Scientist: The target is the UDP-N-acetylglucosamine transferase subunit ALG13 from Coccoidea: MSFEKVFVTVGTTQFDKLVSTILNGETLKVLKQKQCRQLAIQIGRGEFEPKIDDDQISLTFFRLKDSIENDIEDADLVISHAGAGTCLDVLEKKKPLITVINDDLMHNHQTELADKLSEDRYCVSCTCSTLADAIQTINPAKLNPFTNNNDQKCASLIEKFIFYEKVS

The starting binder is a 68-residue minibinder: MSSDHNREDVEILFGQFKDRLYEDLGDIDEDEFRDVLAEALQDGVPILRIVRHLERGLEEFRDMKRRQ

Where do they meet?

Colleague: The binder's three helices cover a largely nonpolar surface, including target L88, L113 and L117 and a helix bearing C154, I158, F161, I162 and F163. Residues numbered above 68 here are always the target's; the rest are the binder's. All structures and outcomes are computed predictions, untested by experiment.

Scientist: With the starting design as the baseline, what do E32→S, D43→E and L54→P do?

Colleague: Predicted binding is reduced. E32 lies against target F161, D43 pairs with K153, and L54 touches I158. The mutant has no reliable pose; proline may disrupt helix 3, though its effect isn't isolated.

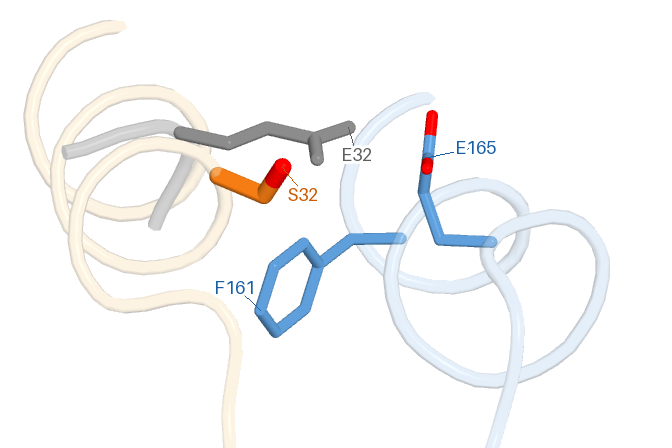
E32→S overlaid on the baseline pose near target F161 and E165, with the old side chain gray, the new orange and target residues blue. Throughout, dashed lines are the polar contacts of just the one model drawn; only those that persist from model to model count as bonds in the text.

Scientist: What about Q16→M and A40→L?

Colleague: Predicted affinity is much higher, and this becomes the baseline. In helix 1, M16 rests on target H109 and L113, which glutamine only grazes. In helix 2, L40 reaches beyond alanine's partner C154 to K153, L157 and I158. Both plausibly bury more nonpolar surface.

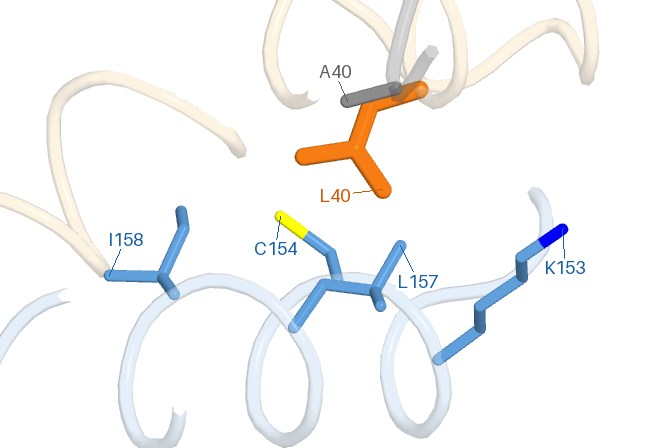
A40→L beside target K153, C154, L157 and I158.

Scientist: And I47→V, V51→A and F61→L?

Colleague: The calculation strongly disfavors them, leaving placement uncertain. Baseline I47 contacts target L113, V51 skims A84 and L113, and F61 covers I162 and F163. Shrinking these helix 3 residues together probably loosens the fit.

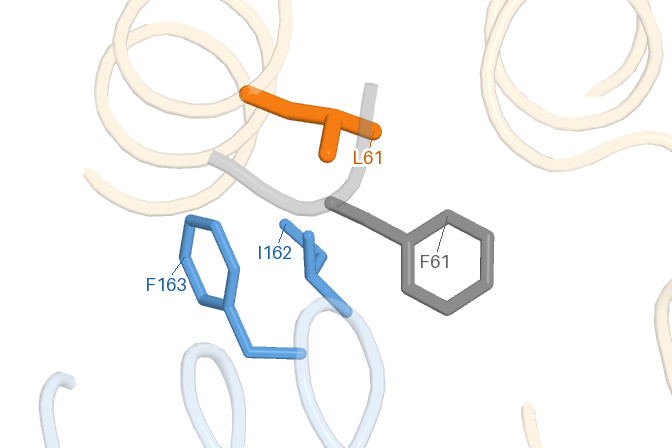
F61→L beside target I162 and F163.

Scientist: How about E11→Q, M16→R and E39→N?

Colleague: Predicted affinity is lower. R16 only brushes methionine's partners, and N39 loses both the salt bridge to target K153 and contact with L157. Either could matter, while position 11 has no steady partner before or after.

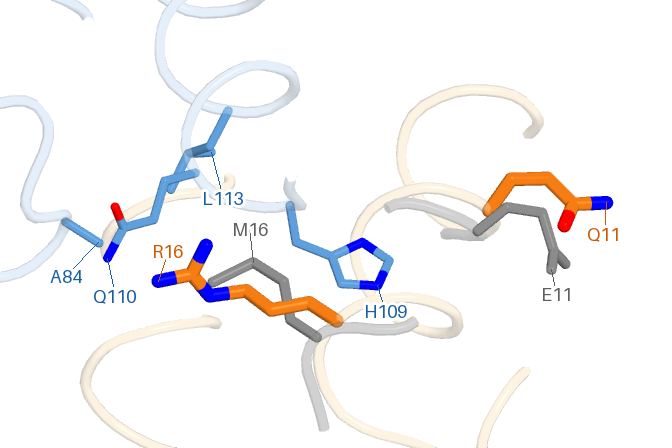
M16→R and E11→Q with target A84, H109, Q110 and L113.

Scientist: E32→W, V45→T and L48→K?

Colleague: Predicted binding is greatly reduced, with no dependable pose. E32 touches target F161, V45 meets N150 and C154, and L48 nestles among A84, C87, L88, L113, L117 and F146. Burying lysine's charge in that pocket is probably costly.

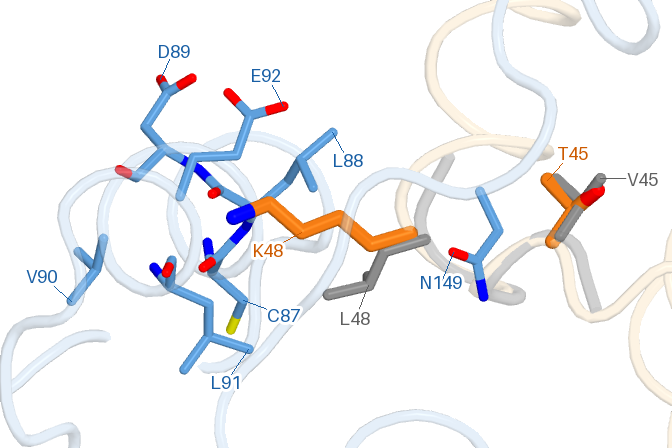
L48→K and V45→T overlaid on the baseline pose near target C87, L88, L91 and N149.

Scientist: What happens with F33→L, P46→G and L58→F?

Colleague: That mutant is disfavored by the calculation. Positions 33 and 58 still touch target F161 and I162, respectively. In the loop, G46 trades proline's contact with F146 for a backbone hydrogen bond to N148, and may add unhelpful flexibility.

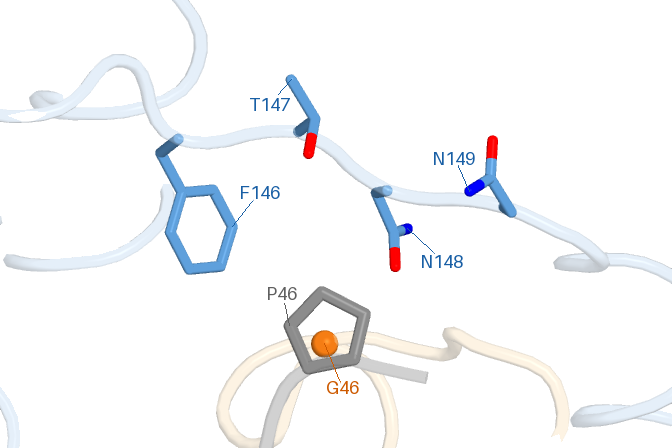
P46→G beside target F146, T147, N148 and N149.

Scientist: F33→R with V45→D?

Colleague: Predicted affinity is far lower, and the pose is unresolved. Both put charges where nonpolar side chains meet the target, at F161 and C154, which may penalize burial.

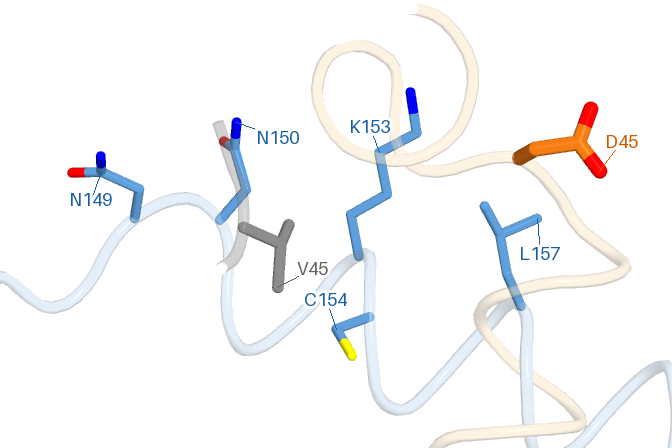
V45→D overlaid on the baseline pose near target N150, K153 and C154.

Scientist: And L25→V with L40→K?

Colleague: The pair is strongly disfavored by the calculation, which finds no convincing placement. Valine may fall short of target I162, while lysine brings charge into leucine's seat against L157 and I158.

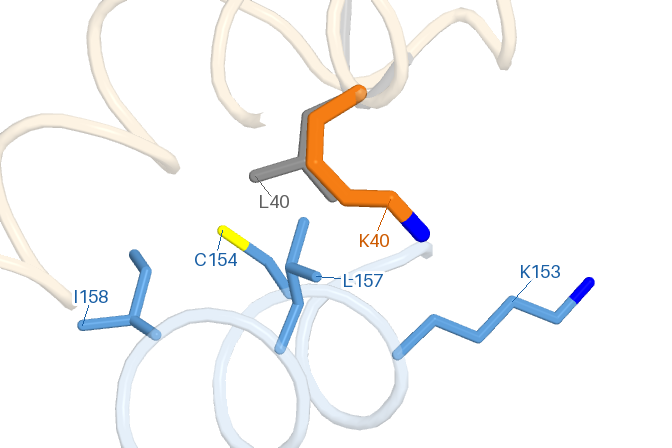
L40→K with target K153, C154, L157 and I158.

Scientist: What do L48→N and L54→F give?

Colleague: Much lower predicted affinity, without a trustworthy pose. Polar asparagine seems ill suited to the pocket around target L88, and phenylalanine might crowd the spot where L54 meets I158.

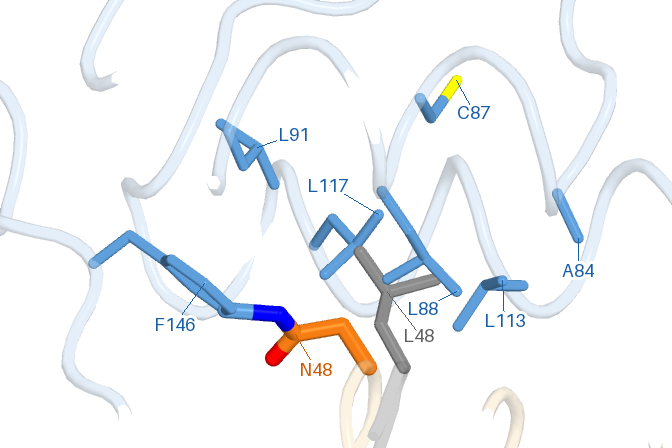
L48→N among target A84, L88, L113, L117 and F146.

Scientist: M16→R with L40→H?

Colleague: Predicted binding is sharply reduced, and no clear arrangement emerges. Arginine again replaces methionine against target H109 and L113, while polar histidine probably matches L157 and I158 less well than leucine.

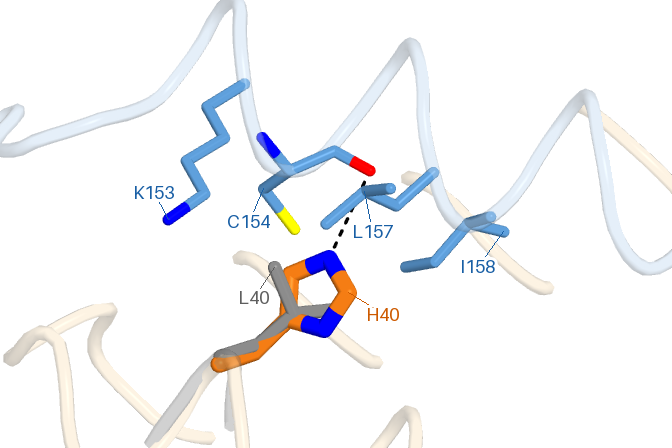
L40→H with target K153, C154, L157 and I158.

Scientist: How do I12→Y, R52→K and E60→L fare?

Colleague: The calculation heavily disfavors them. Baseline I12 touches target E112, and E60 touches F163. R52 lies on L88, pairs with D89 and hydrogen-bonds to the G85 backbone. Without a reliable mutant pose, the contacts don't reveal the cause.

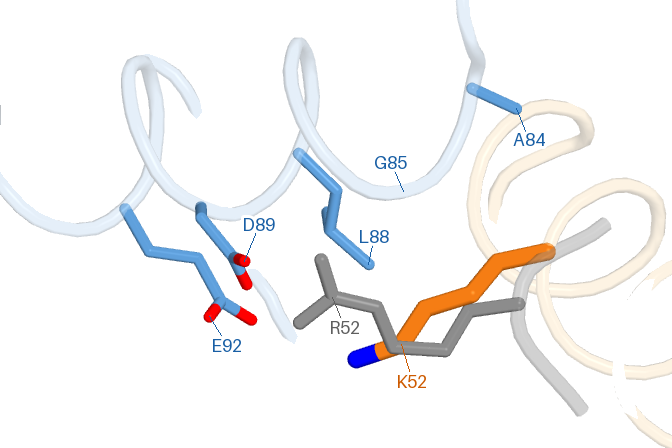
R52→K near target G85, L88, D89 and E92.

Scientist: L21→F and F61→M?

Colleague: Predicted affinity is lower. F21 adds target I162 to its F161 contact, and M61 retains I162 and F163. However, binder L58 loses I162 and E8 loses its salt bridge to K116, so the rearrangement may cost more than it gains.

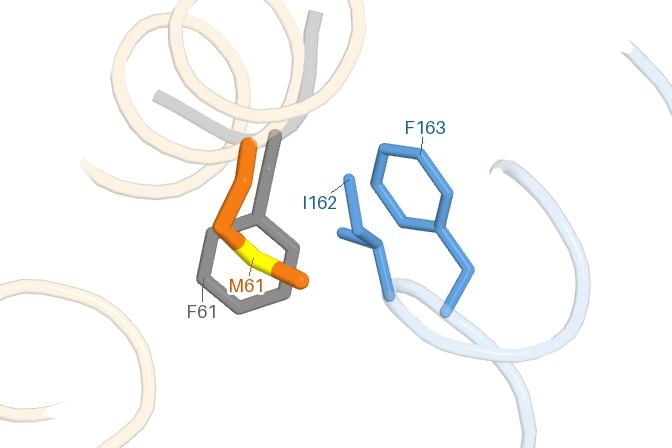
F61→M beside target I162 and F163.

Scientist: What about R52→P, L58→K and F61→N?

Colleague: Predicted binding is greatly reduced, with placement unclear. Proline could distort helix 3 near target L88, while the other swaps remove nonpolar cover from I162 and F163.

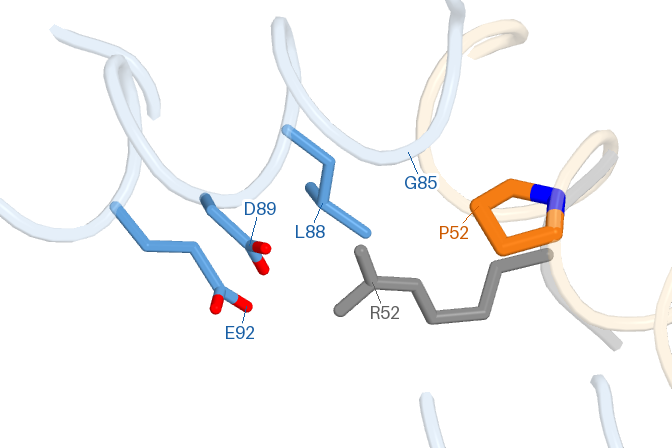
R52→P near target G85, L88, D89 and E92.

Scientist: And D43→A, L48→I and R49→Q?

Colleague: The calculation favors this mutant, making it the baseline. A43 trades a salt bridge with target K153 for packing, and I48 stays in leucine's pocket. Q49 gives up salt bridges to E92 and D151 but hydrogen-bonds to D151 and the N149 backbone. Those charge pairs appear dispensable, though no single swap can be credited.

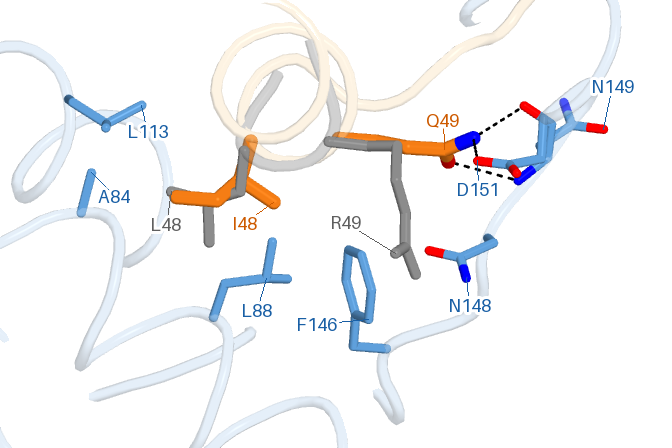
L48→I and R49→Q with target L88, F146, N148, N149 and D151.

Scientist: A43→T with M64→F?

Colleague: Predicted binding is essentially unchanged, so the baseline stays. T43 keeps the backbone hydrogen bond to target N150 but leaves K153, and F64 covers F163 as methionine does.

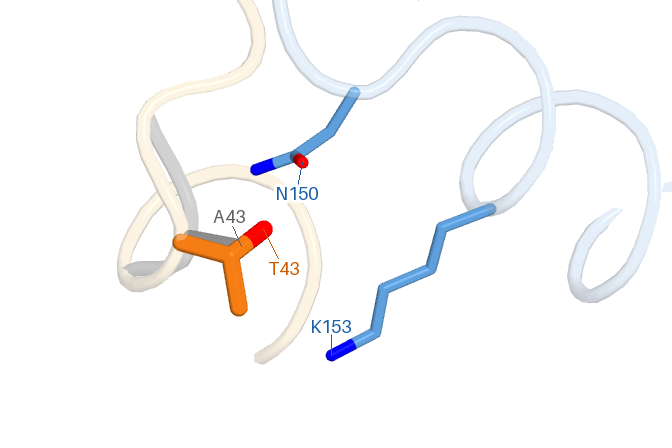
A43→T beside target N150 and K153.

Scientist: E11→D and V36→A?

Colleague: Predicted affinity is about the same, and neither is kept. Position 11 goes from grazing target H109 to having no steady partner. A36 largely loses valine's contact with L157, which suggests that contact contributes little.

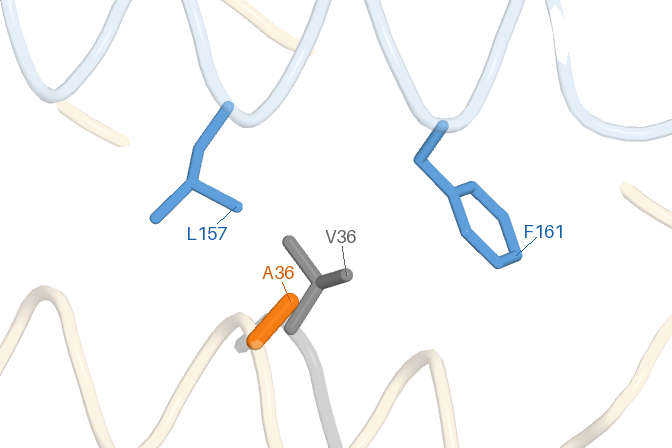
V36→A near target L157 and F161.

Scientist: What do R52→H and E60→R do?

Colleague: Predicted binding is improved, and both enter the baseline. H52 sits against target G85 and L88, giving up salt bridges to D89 and E92. R60 leans on F163 and pairs with E159, plausibly suiting that acidic neighbor better than glutamate does.

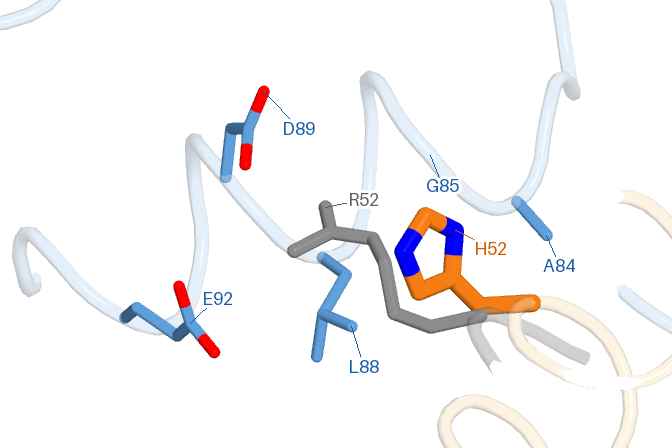
R52→H near target G85, L88, D89 and E92.

Scientist: G44→V and V45→L?

Colleague: Predicted affinity is much lower, with no settled pose. G44's backbone bonds to target N149, and V45 touches C154. This loop may need glycine's backbone freedom and have little room for bulk.

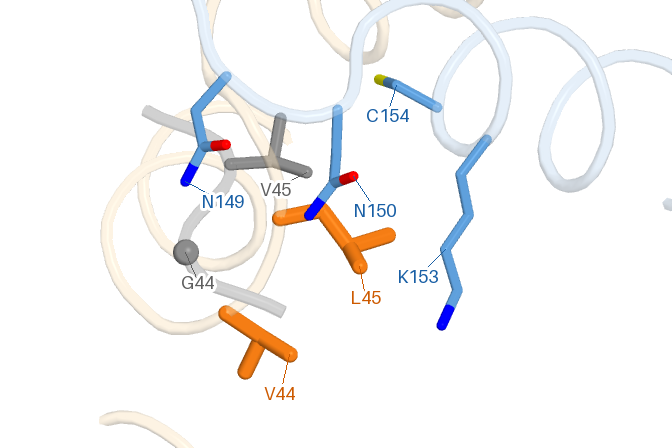
V45→L and G44→V overlaid on the baseline pose near target N149, N150, K153 and C154.

Scientist: How about V51→S and R60→K?

Colleague: They are strongly disfavored by the calculation. K60 preserves arginine's contacts with target E159 and F163, whereas S51 hardly reaches valine's partners A84 and L113. That points toward the serine, without proving it.

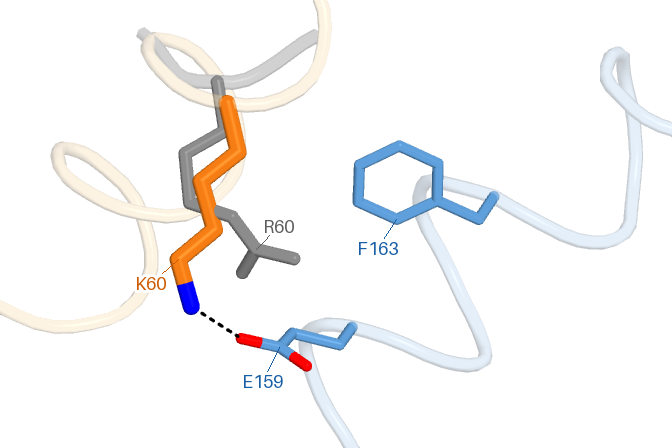
R60→K beside target E159 and F163.

Scientist: Which design comes out best?

Colleague: The one carrying Q16→M, A40→L, D43→A, L48→I, R49→Q, R52→H and E60→R, with predicted affinity far above the start: MSSDHNREDVEILFGMFKDRLYEDLGDIDEDEFRDVLAELLQAGVPIIQIVHHLERGLERFRDMKRRQ

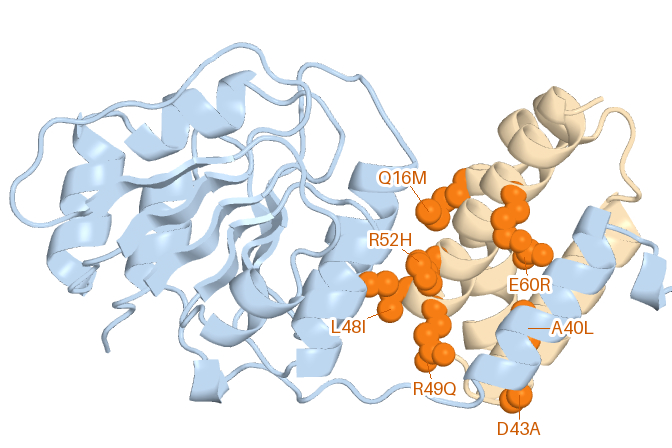
The final complex, with the target pale blue, the binder pale orange and side chains that differ from the start as orange spheres.

Scientist: So what does this target want from a binder?

Colleague: The swaps come in groups, so individual preferences are inferred. The predictions favor nonpolar side chains on two patches. Methionine at 16, isoleucine or leucine at 48 and valine at 51 suit the region around target L88 and L113. Leucine at 40 and phenylalanine at 61, supported by L54 and L58, cover the helix from C154 to F163.

Around those, they favor E39 beside target K153, Q49 and H53 hydrogen-bonding to D151, H52 against L88, and R60 facing E159. They disfavor shrinking the central nonpolar residues or making them polar or charged, putting proline in helix 3, and disturbing the binder's G44, V45 and P46 loop.